Q: The target is an acylphosphatase from Micrococcaceae: MSAEHHTHDTGGQQTDAAVTAAEAMAHGMVQGVGFRYRTRERAEALGVEGSAVNLPDGSVCVTVQGSADAVAALIDWLRSPRTPGRVERLDVRQIEVRGDRGGFEVG
The starting binder is a nanobody, numbered sequentially along its chain: DVQLVESGGGLVQPGGSLRLSCAASESTLSGYIIAWYRQGPGEQRELVAVITAIGFGLYADSVKGRFTISRDNAKNMVYLLMSNLRPEDTAVYYCNRGSSGPWGQGTQVTVSS

The predicted pose of the binder on its target:
Amino acid sequence: MSAEHHTHDTGGQQTDAAVTAAEAMAHGMVQGVGFRYRTRERAEALGVEGSAVNLPDGSVCVTVQGSADAVAALIDWLRSPRTPGRVERLDVRQIEVRGDRGGFEVG
Amino acid sequence: DVQLVESGGGLVQPGGSLRLSCAASESTLSGYIIAWYRQGPGEQRELVAVITAIGFGLYADSVKGRFTISRDNAKNMVYLLMSNLRPEDTAVYYCNRGSSGPWGQGTQVTVSS
Repeated sequence: MSAEHHTHDTGGQQTDAAVTAAEAMAHGMVQGVGFRYRTRERAEALGVEGSAVNLPDGSVCVTVQGSADAVAALIDWLRSPRTPGRVERLDVRQIEVRGDRGGFEVG
Repeated sequence: DVQLVESGGGLVQPGGSLRLSCAASESTLSGYIIAWYRQGPGEQRELVAVITAIGFGLYADSVKGRFTISRDNAKNMVYLLMSNLRPEDTAVYYCNRGSSGPWGQGTQVTVSS
């Protein structure tokens, strides 16, 4: 973070330009347990954009977009024991990056 | 201070396949995000694929549908299966744990024209 701004730093660019997106459908005890709000907190800490939305079938649809490392870290967190409730299954697919994203929404 | 070792590169014809391997001798790969990068002649290093600790792969657009990243935690290995190779895939390929760290020697992939 603190080392930047010089010609040598531009030659060793970070993976900031390698933006990716994924959809993760969380199944289990994931609604009404604070899951969406904890996901937003984690996403903000990682610098990932997207959303976490309750669906009528009891699942939560999480969309994420950001650097490949940050998106990967969020996906791993969603399946970790640190999530509230209990994620019994996480169905993940890579999706196209959207140019109109900002922040992380809960719905 | 964890250096990973890349292997499996070689010379192949366009349309061919190779499987690259990423290994660690003194550390576990299990539980870590692992990424493959490549660097062609006179080019900047670019991300090729990332695998999450839970085994989900993410790919650069240029290789999506042709390359598959996978892990075998019991063998402490990560693999990159490259199919339908093209001359522009020619590069030295490197694997790294999902944070900054020392780069290995890499493994050369050459797709001959």
Where do they meet?

A: Mostly on a target helix carrying V71, A72, A73, I75, D76 and R79, and on the neighbouring strand, V92 to Q94. The binder covers this site with CDR2, plus I33 in CDR1 and L47 in the framework. All structures and binding changes here come from a computational model judging predicted interfaces, not from measurement.

Q: Will the target be bound less tightly after A53R, in CDR2?

A: Yes, less tightly, by prediction. Binder A53 makes a backbone hydrogen bond to target D76. Arginine keeps it, packs against D76 and adds a salt bridge. That looks favorable, so the contacts don't explain the loss. The starting design remains the parent sequence.

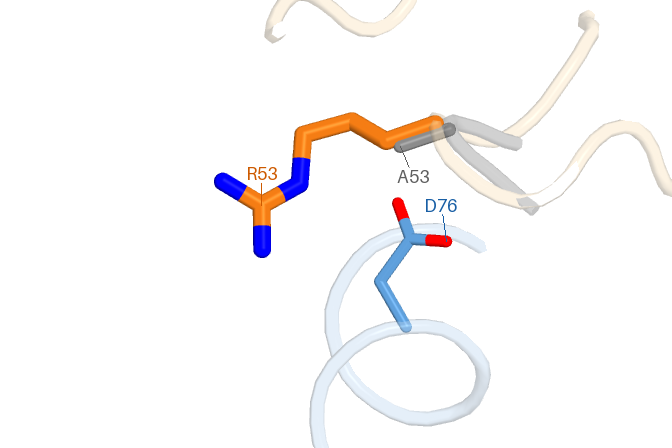
A53R beside target D76, with the old side chain gray, the new one orange and target residues blue. Throughout, dashed lines are the polar contacts of just the one model drawn; the text follows the consensus of the predictions, so the two can differ.

Q: Tighter or looser binding after T52A, A53R and S99R together?

A: Much tighter, the model predicts. In CDR3, S99 has no steady contact, while R99 forms a salt bridge with target D69. In CDR2, the smaller A52 keeps target A72 but gives up I75, R53 packs on target D76, and binder I54 now does too. Added positive charge plausibly suits this acidic helix, but A53R alone loses ground and no single mutation can take the credit. This mutant becomes the parent sequence.

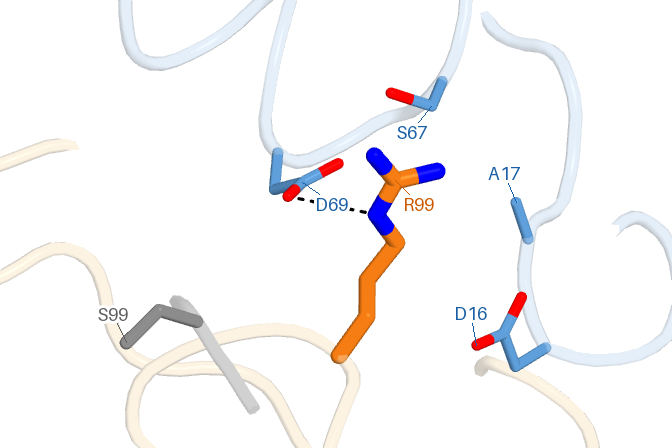
S99R with target D16, A17, S67 and D69, the old binder overlaid on the new pose.

Q: Does G31D, in CDR1, make the binder bind the target better?

A: Yes, predicted binding goes up. Neither glycine nor aspartate touches the target steadily, so any effect is presumably indirect, perhaps through the loop's shape. G31D is carried forward. In this new parent sequence, binder R99 is modelled against target Q14 and T15 instead of D69.

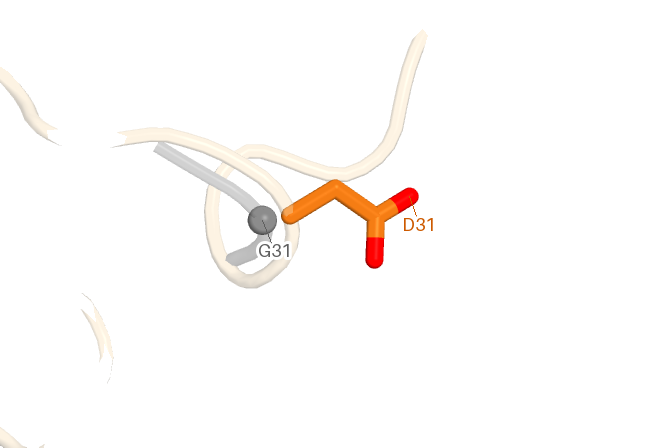
G31D, with no target residue close enough to be drawn.

Q: Is F56R expected to increase the binder's affinity for the target?

A: No; a large decrease is expected. The F56 ring in CDR2 lies across target I75, V92, R93 and Q94, spanning helix and strand. With arginine, the model cannot place the binder reliably. A positive charge probably sits badly on a greasy patch beside target R93. The parent sequence keeps F56.

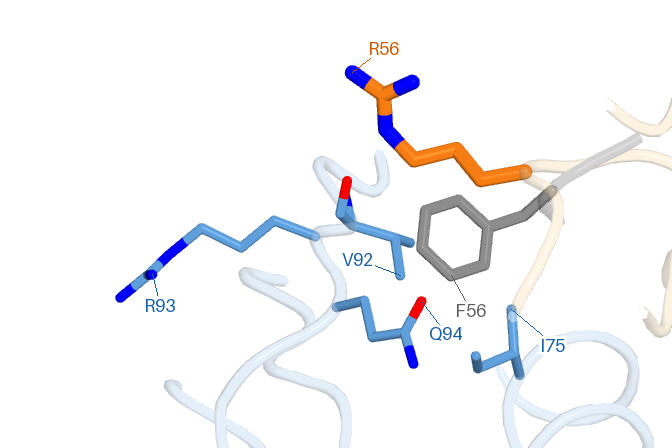
F56R overlaid on the earlier pose, with target I75, V92, R93 and Q94.

Q: Will binding weaken after V50T, I54L and R99K?

A: Yes, it is predicted to weaken. In CDR2, T50 touches target A68 as valine does, while L54 keeps target D76 and R79 but loses I75. K99 trades target Q14 and T15 for a salt bridge with D16. Binder L58 gains target T20, but binder L47 loses target A18 and binder F56 loses target Q94. The lost packing may outweigh the gains, and none of the mutations is kept.

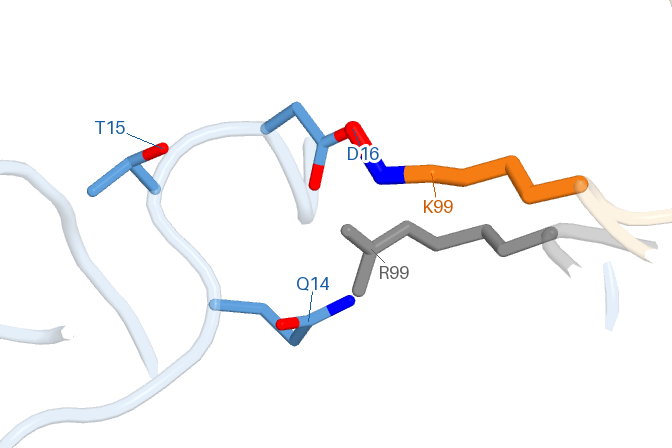
R99K with target Q14, T15 and D16.

Q: Tighter or looser after I33P?

A: Looser, in the prediction. I33 in CDR1 covers target A72 and A73, whereas proline reaches only A72. Small alanines leave room for a sizeable hydrophobic partner, which proline probably supplies less well, and it may also constrain the loop. I33 stays.

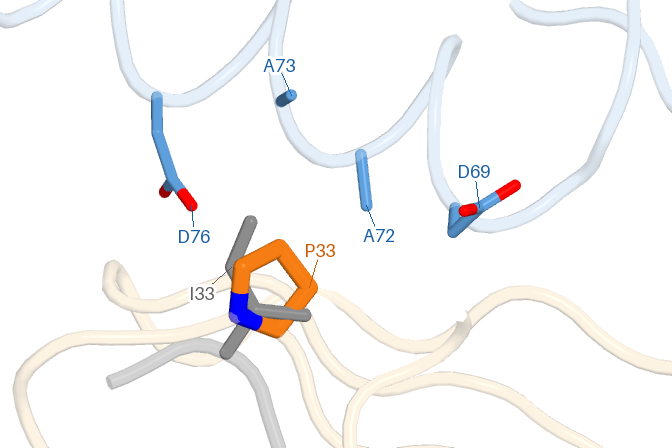
I33P with target D69, A72, A73 and D76.

Q: Does F56L improve binding?

A: No, predicted binding is much worse. Leucine keeps the hydrophobic contacts with target I75 and V92 but loses R93 and Q94. Being greasy seems insufficient here, and the broad, flat ring is probably what reaches along the strand. The parent sequence is unchanged.

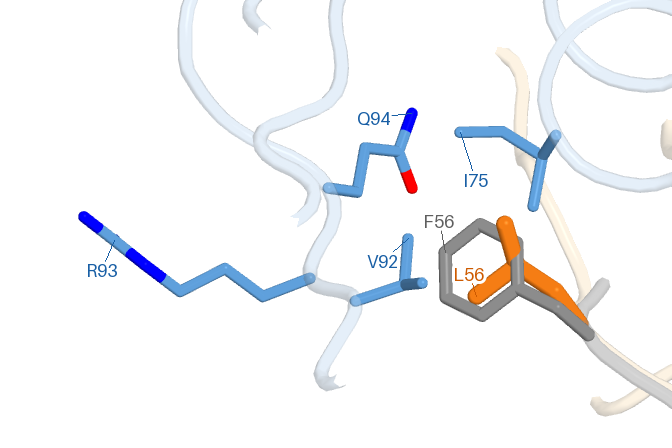
F56L with target I75, V92, R93 and Q94.

Q: Are G98E, S100R and G101E, all in CDR3, expected to raise affinity?

A: No; little change is expected. Binder position 98 only grazes target D69 as either residue, and positions 100 and 101 have no lasting contact before or after. The new charges probably face solvent. They are not adopted.

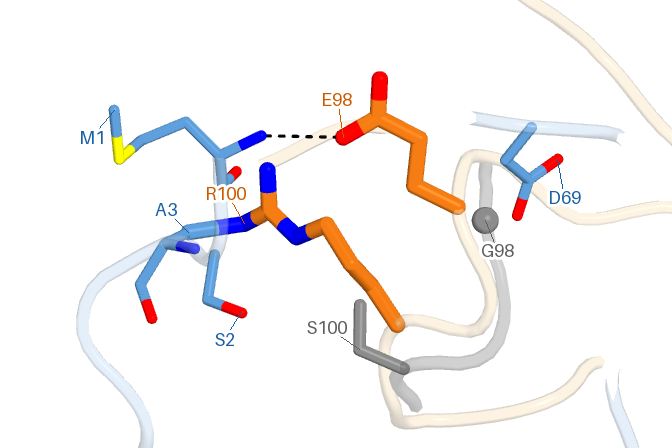
G98E and S100R with target M1, S2, A3 and D69, the old binder overlaid on the new pose.

Q: Will the target be held less tightly after I54N, Y59I and R99K?

A: Yes, far less tightly, as modelled, and no dependable pose emerges. In the parent sequence, I54 packs on target I75, D76 and R79, Y59 in CDR2 makes a backbone hydrogen bond to target Q94, and R99 rests on target Q14 and T15. A polar residue at 54 is a plausible culprit, but this mutant cannot separate the causes. It is dropped.

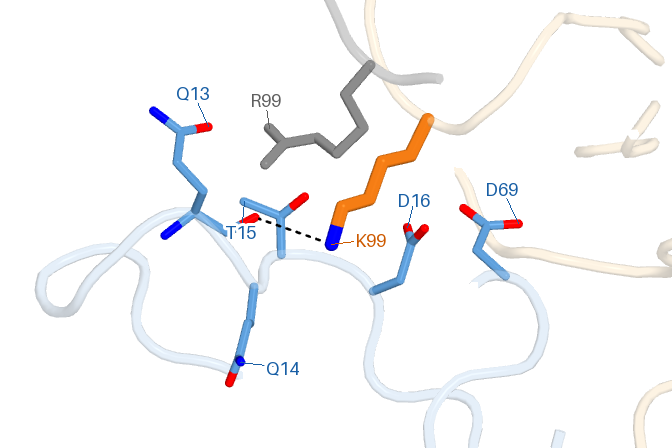
R99K with target Q13, Q14, T15, D16 and D69.

Q: Tighter or looser with F56W?

A: Looser is the prediction. Tryptophan keeps target I75, V92, R93 and Q94 and adds A22, but binder L58 leaves target A72 and picks up T20. The larger ring seems to displace its neighbour from the helix. It fares better than leucine or arginine, yet phenylalanine stays.

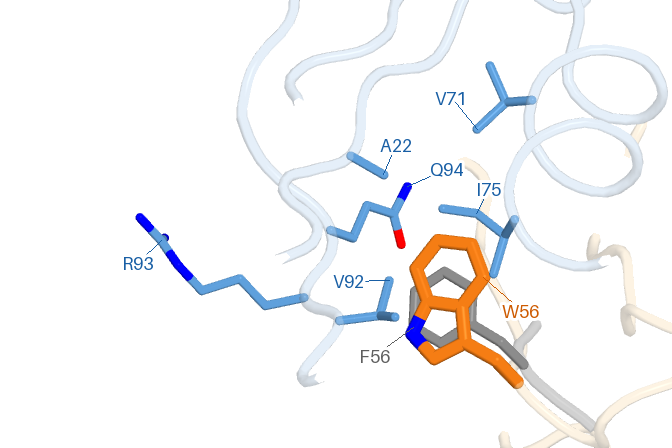
F56W with target A22, V71, I75, V92, R93 and Q94.

Q: Does L58V, in CDR2, help binding?

A: No, computed binding falls sharply. Leucine fits against target V71, A72 and Q94, while valine loses them all and touches only T20. It is shorter and branches nearer the backbone, so it probably cannot fill the space between helix and strand. L58 is retained.

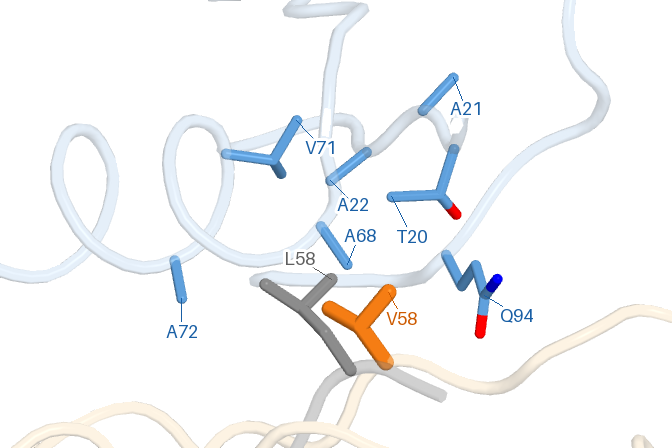
L58V with target T20, A21, A22, A68, V71, A72 and Q94.

Q: Should A52T, I54V and R99S be expected to increase affinity?

A: No; a large decrease is expected, and the binder shifts on the target. T52 regains target I75 and hydrogen-bonds to D76. V54 keeps its backbone bond to target D76 and its contact with R79, but stops packing on I75 and D76. S99 swaps target Q14 and T15 for a backbone hydrogen bond to D69. The new bonds apparently don't repay the lost packing, though the blame can't be divided. The parent sequence stands.

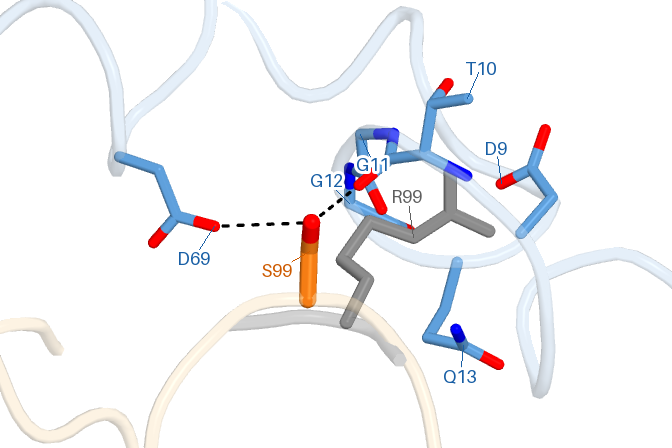
R99S with target D9 to Q13 and D69, the old binder overlaid on the new pose.

Q: Will the grip loosen after I33T, A35Q and G57R?

A: Yes, the model predicts a far looser grip and settles on no convincing arrangement. Threonine puts a polar group where I33 covers target A72 and A73. The other mutations add bulk at A35 in CDR1, which has no steady contact, and G57 in CDR2, which just brushes target Q94. Any of them could be responsible, and none is kept.

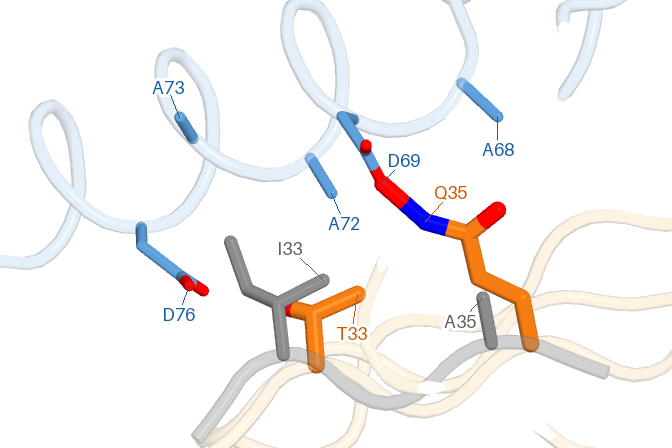
I33T and A35Q with target A68, D69, A72, A73 and D76.

Q: Tighter or looser after V50R?

A: Much looser, by prediction, with no trustworthy pose. Binder V50 sits against target A68. Threonine, similar in size, preserves that contact in an earlier mutant, so a long, charged arginine probably lacks room. Valine remains.

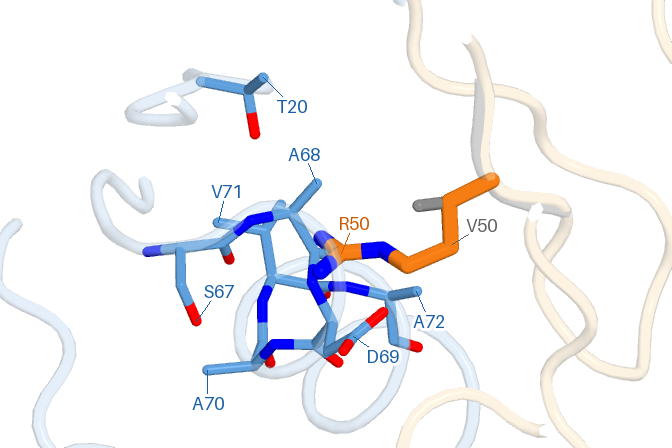
V50R overlaid on the earlier pose, with target T20 and S67 to A72.

Q: Does Y59S make for better binding?

A: No, it is predicted to bind worse. The backbone hydrogen bond to target Q94 survives, and binder F56 even gains target A22, so the contacts don't account for the drop. Tyrosine may help support CDR2, and it stays.

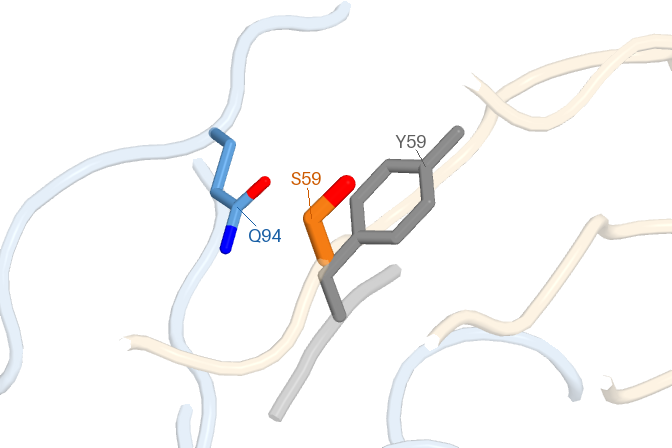
Y59S beside target Q94.

Q: Is I54N on its own expected to increase affinity?

A: No; a large decrease is expected, and the binder's placement becomes uncertain. A polar amide is likely a poor substitute for isoleucine against target I75 and the carbon portions of D76 and R79. This mutation could by itself explain the loss seen when it accompanies Y59I and R99K. It is not carried forward.

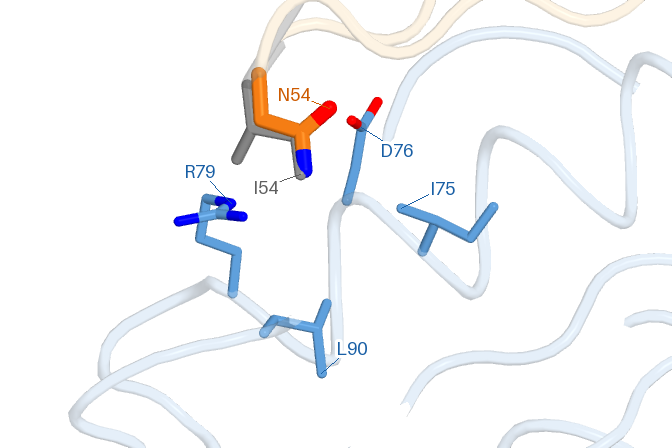
I54N with target I75, D76, R79 and L90.

Q: Will the target be bound less tightly after F56S, G57K and R99K?

A: Yes, much less tightly in the model, which finds no credible pose. Serine removes the ring covering target I75 and V92 to Q94, K57 adds bulk near target Q94, and K99 replaces the arginine on target Q14 and T15. The other mutants at 56 make the missing ring a likely cause, though it isn't isolated here. The parent sequence holds.

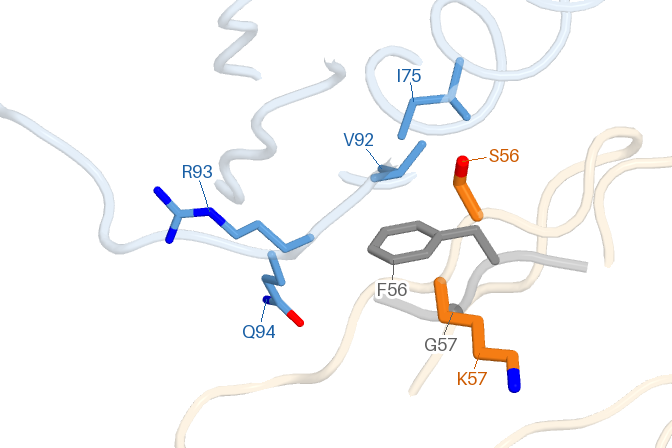
F56S and G57K overlaid on the earlier pose, with target I75, V92, R93 and Q94.

Q: Tighter or looser with I54L alone?

A: Much looser, it is predicted. Leucine keeps the backbone bond to target D76 and the contact with R79, but no longer packs on I75 or D76. Binder F56 loses target Q94, and binder L58 gains target T20. Leucine and valine both miss I75, suggesting that isoleucine's length and branching matter together. The drop is milder alongside V50T and R99K, for unclear reasons. I54 stays.

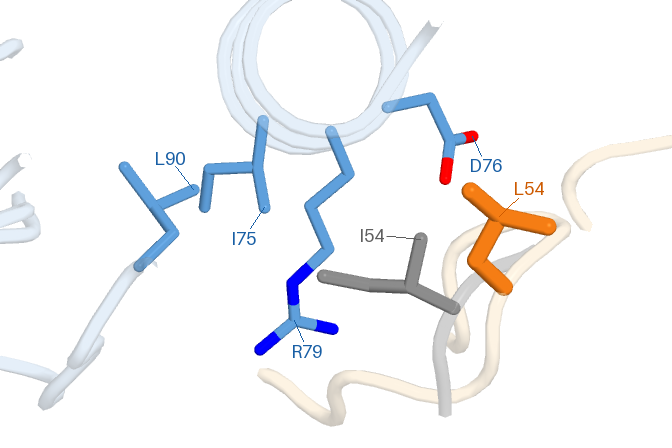
I54L with target I75, D76, R79 and L90.

Q: Which design comes out best overall?

A: The one carrying G31D, T52A, A53R and S99R: DVQLVESGGGLVQPGGSLRLSCAASESTLSDYIIAWYRQGPGEQRELVAVIARIGFGLYADSVKGRFTISRDNAKNMVYLLMSNLRPEDTAVYYCNRGRSGPWGQGTQVTVSS
It is predicted to bind far better than the start, with a confidently modelled interface in which binder R53 forms a salt bridge with target D76.

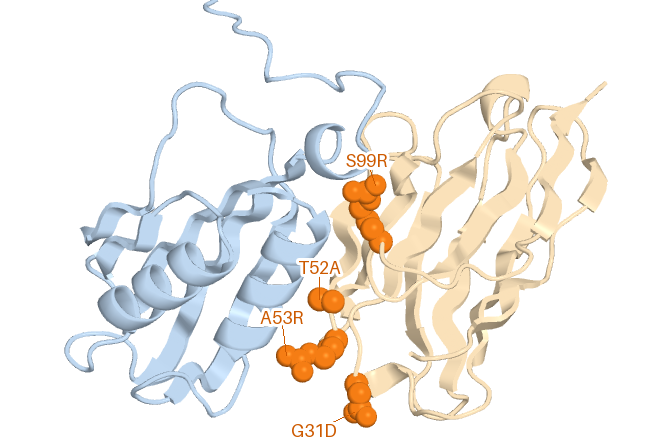
The final complex, with the target pale blue, the binder pale orange and side chains that differ from the start as orange spheres.

Q: What does this target want from a binder?

A: The predictions favor closely fitted hydrophobic side chains, mainly from CDR2. They want isoleucine at 54 against target I75, D76 and R79, phenylalanine at 56 across target I75 and V92 to Q94, and leucine at 58 on target V71, A72 and Q94. Binder I33 and a compact residue at 50 cover the helix's alanines, while binder R53, I54 and Y59 supply backbone hydrogen bonds to target D76 and Q94.

Around that core, they favor A52, R53 and R99 as a set, along with aspartate at 31 and tyrosine at 59. They disfavor arginine at 50 or 56, asparagine at 54, proline at 33, and even conservative swaps at 54, 56 and 58. An extra salt bridge or hydrogen bond does not by itself ensure better predicted binding.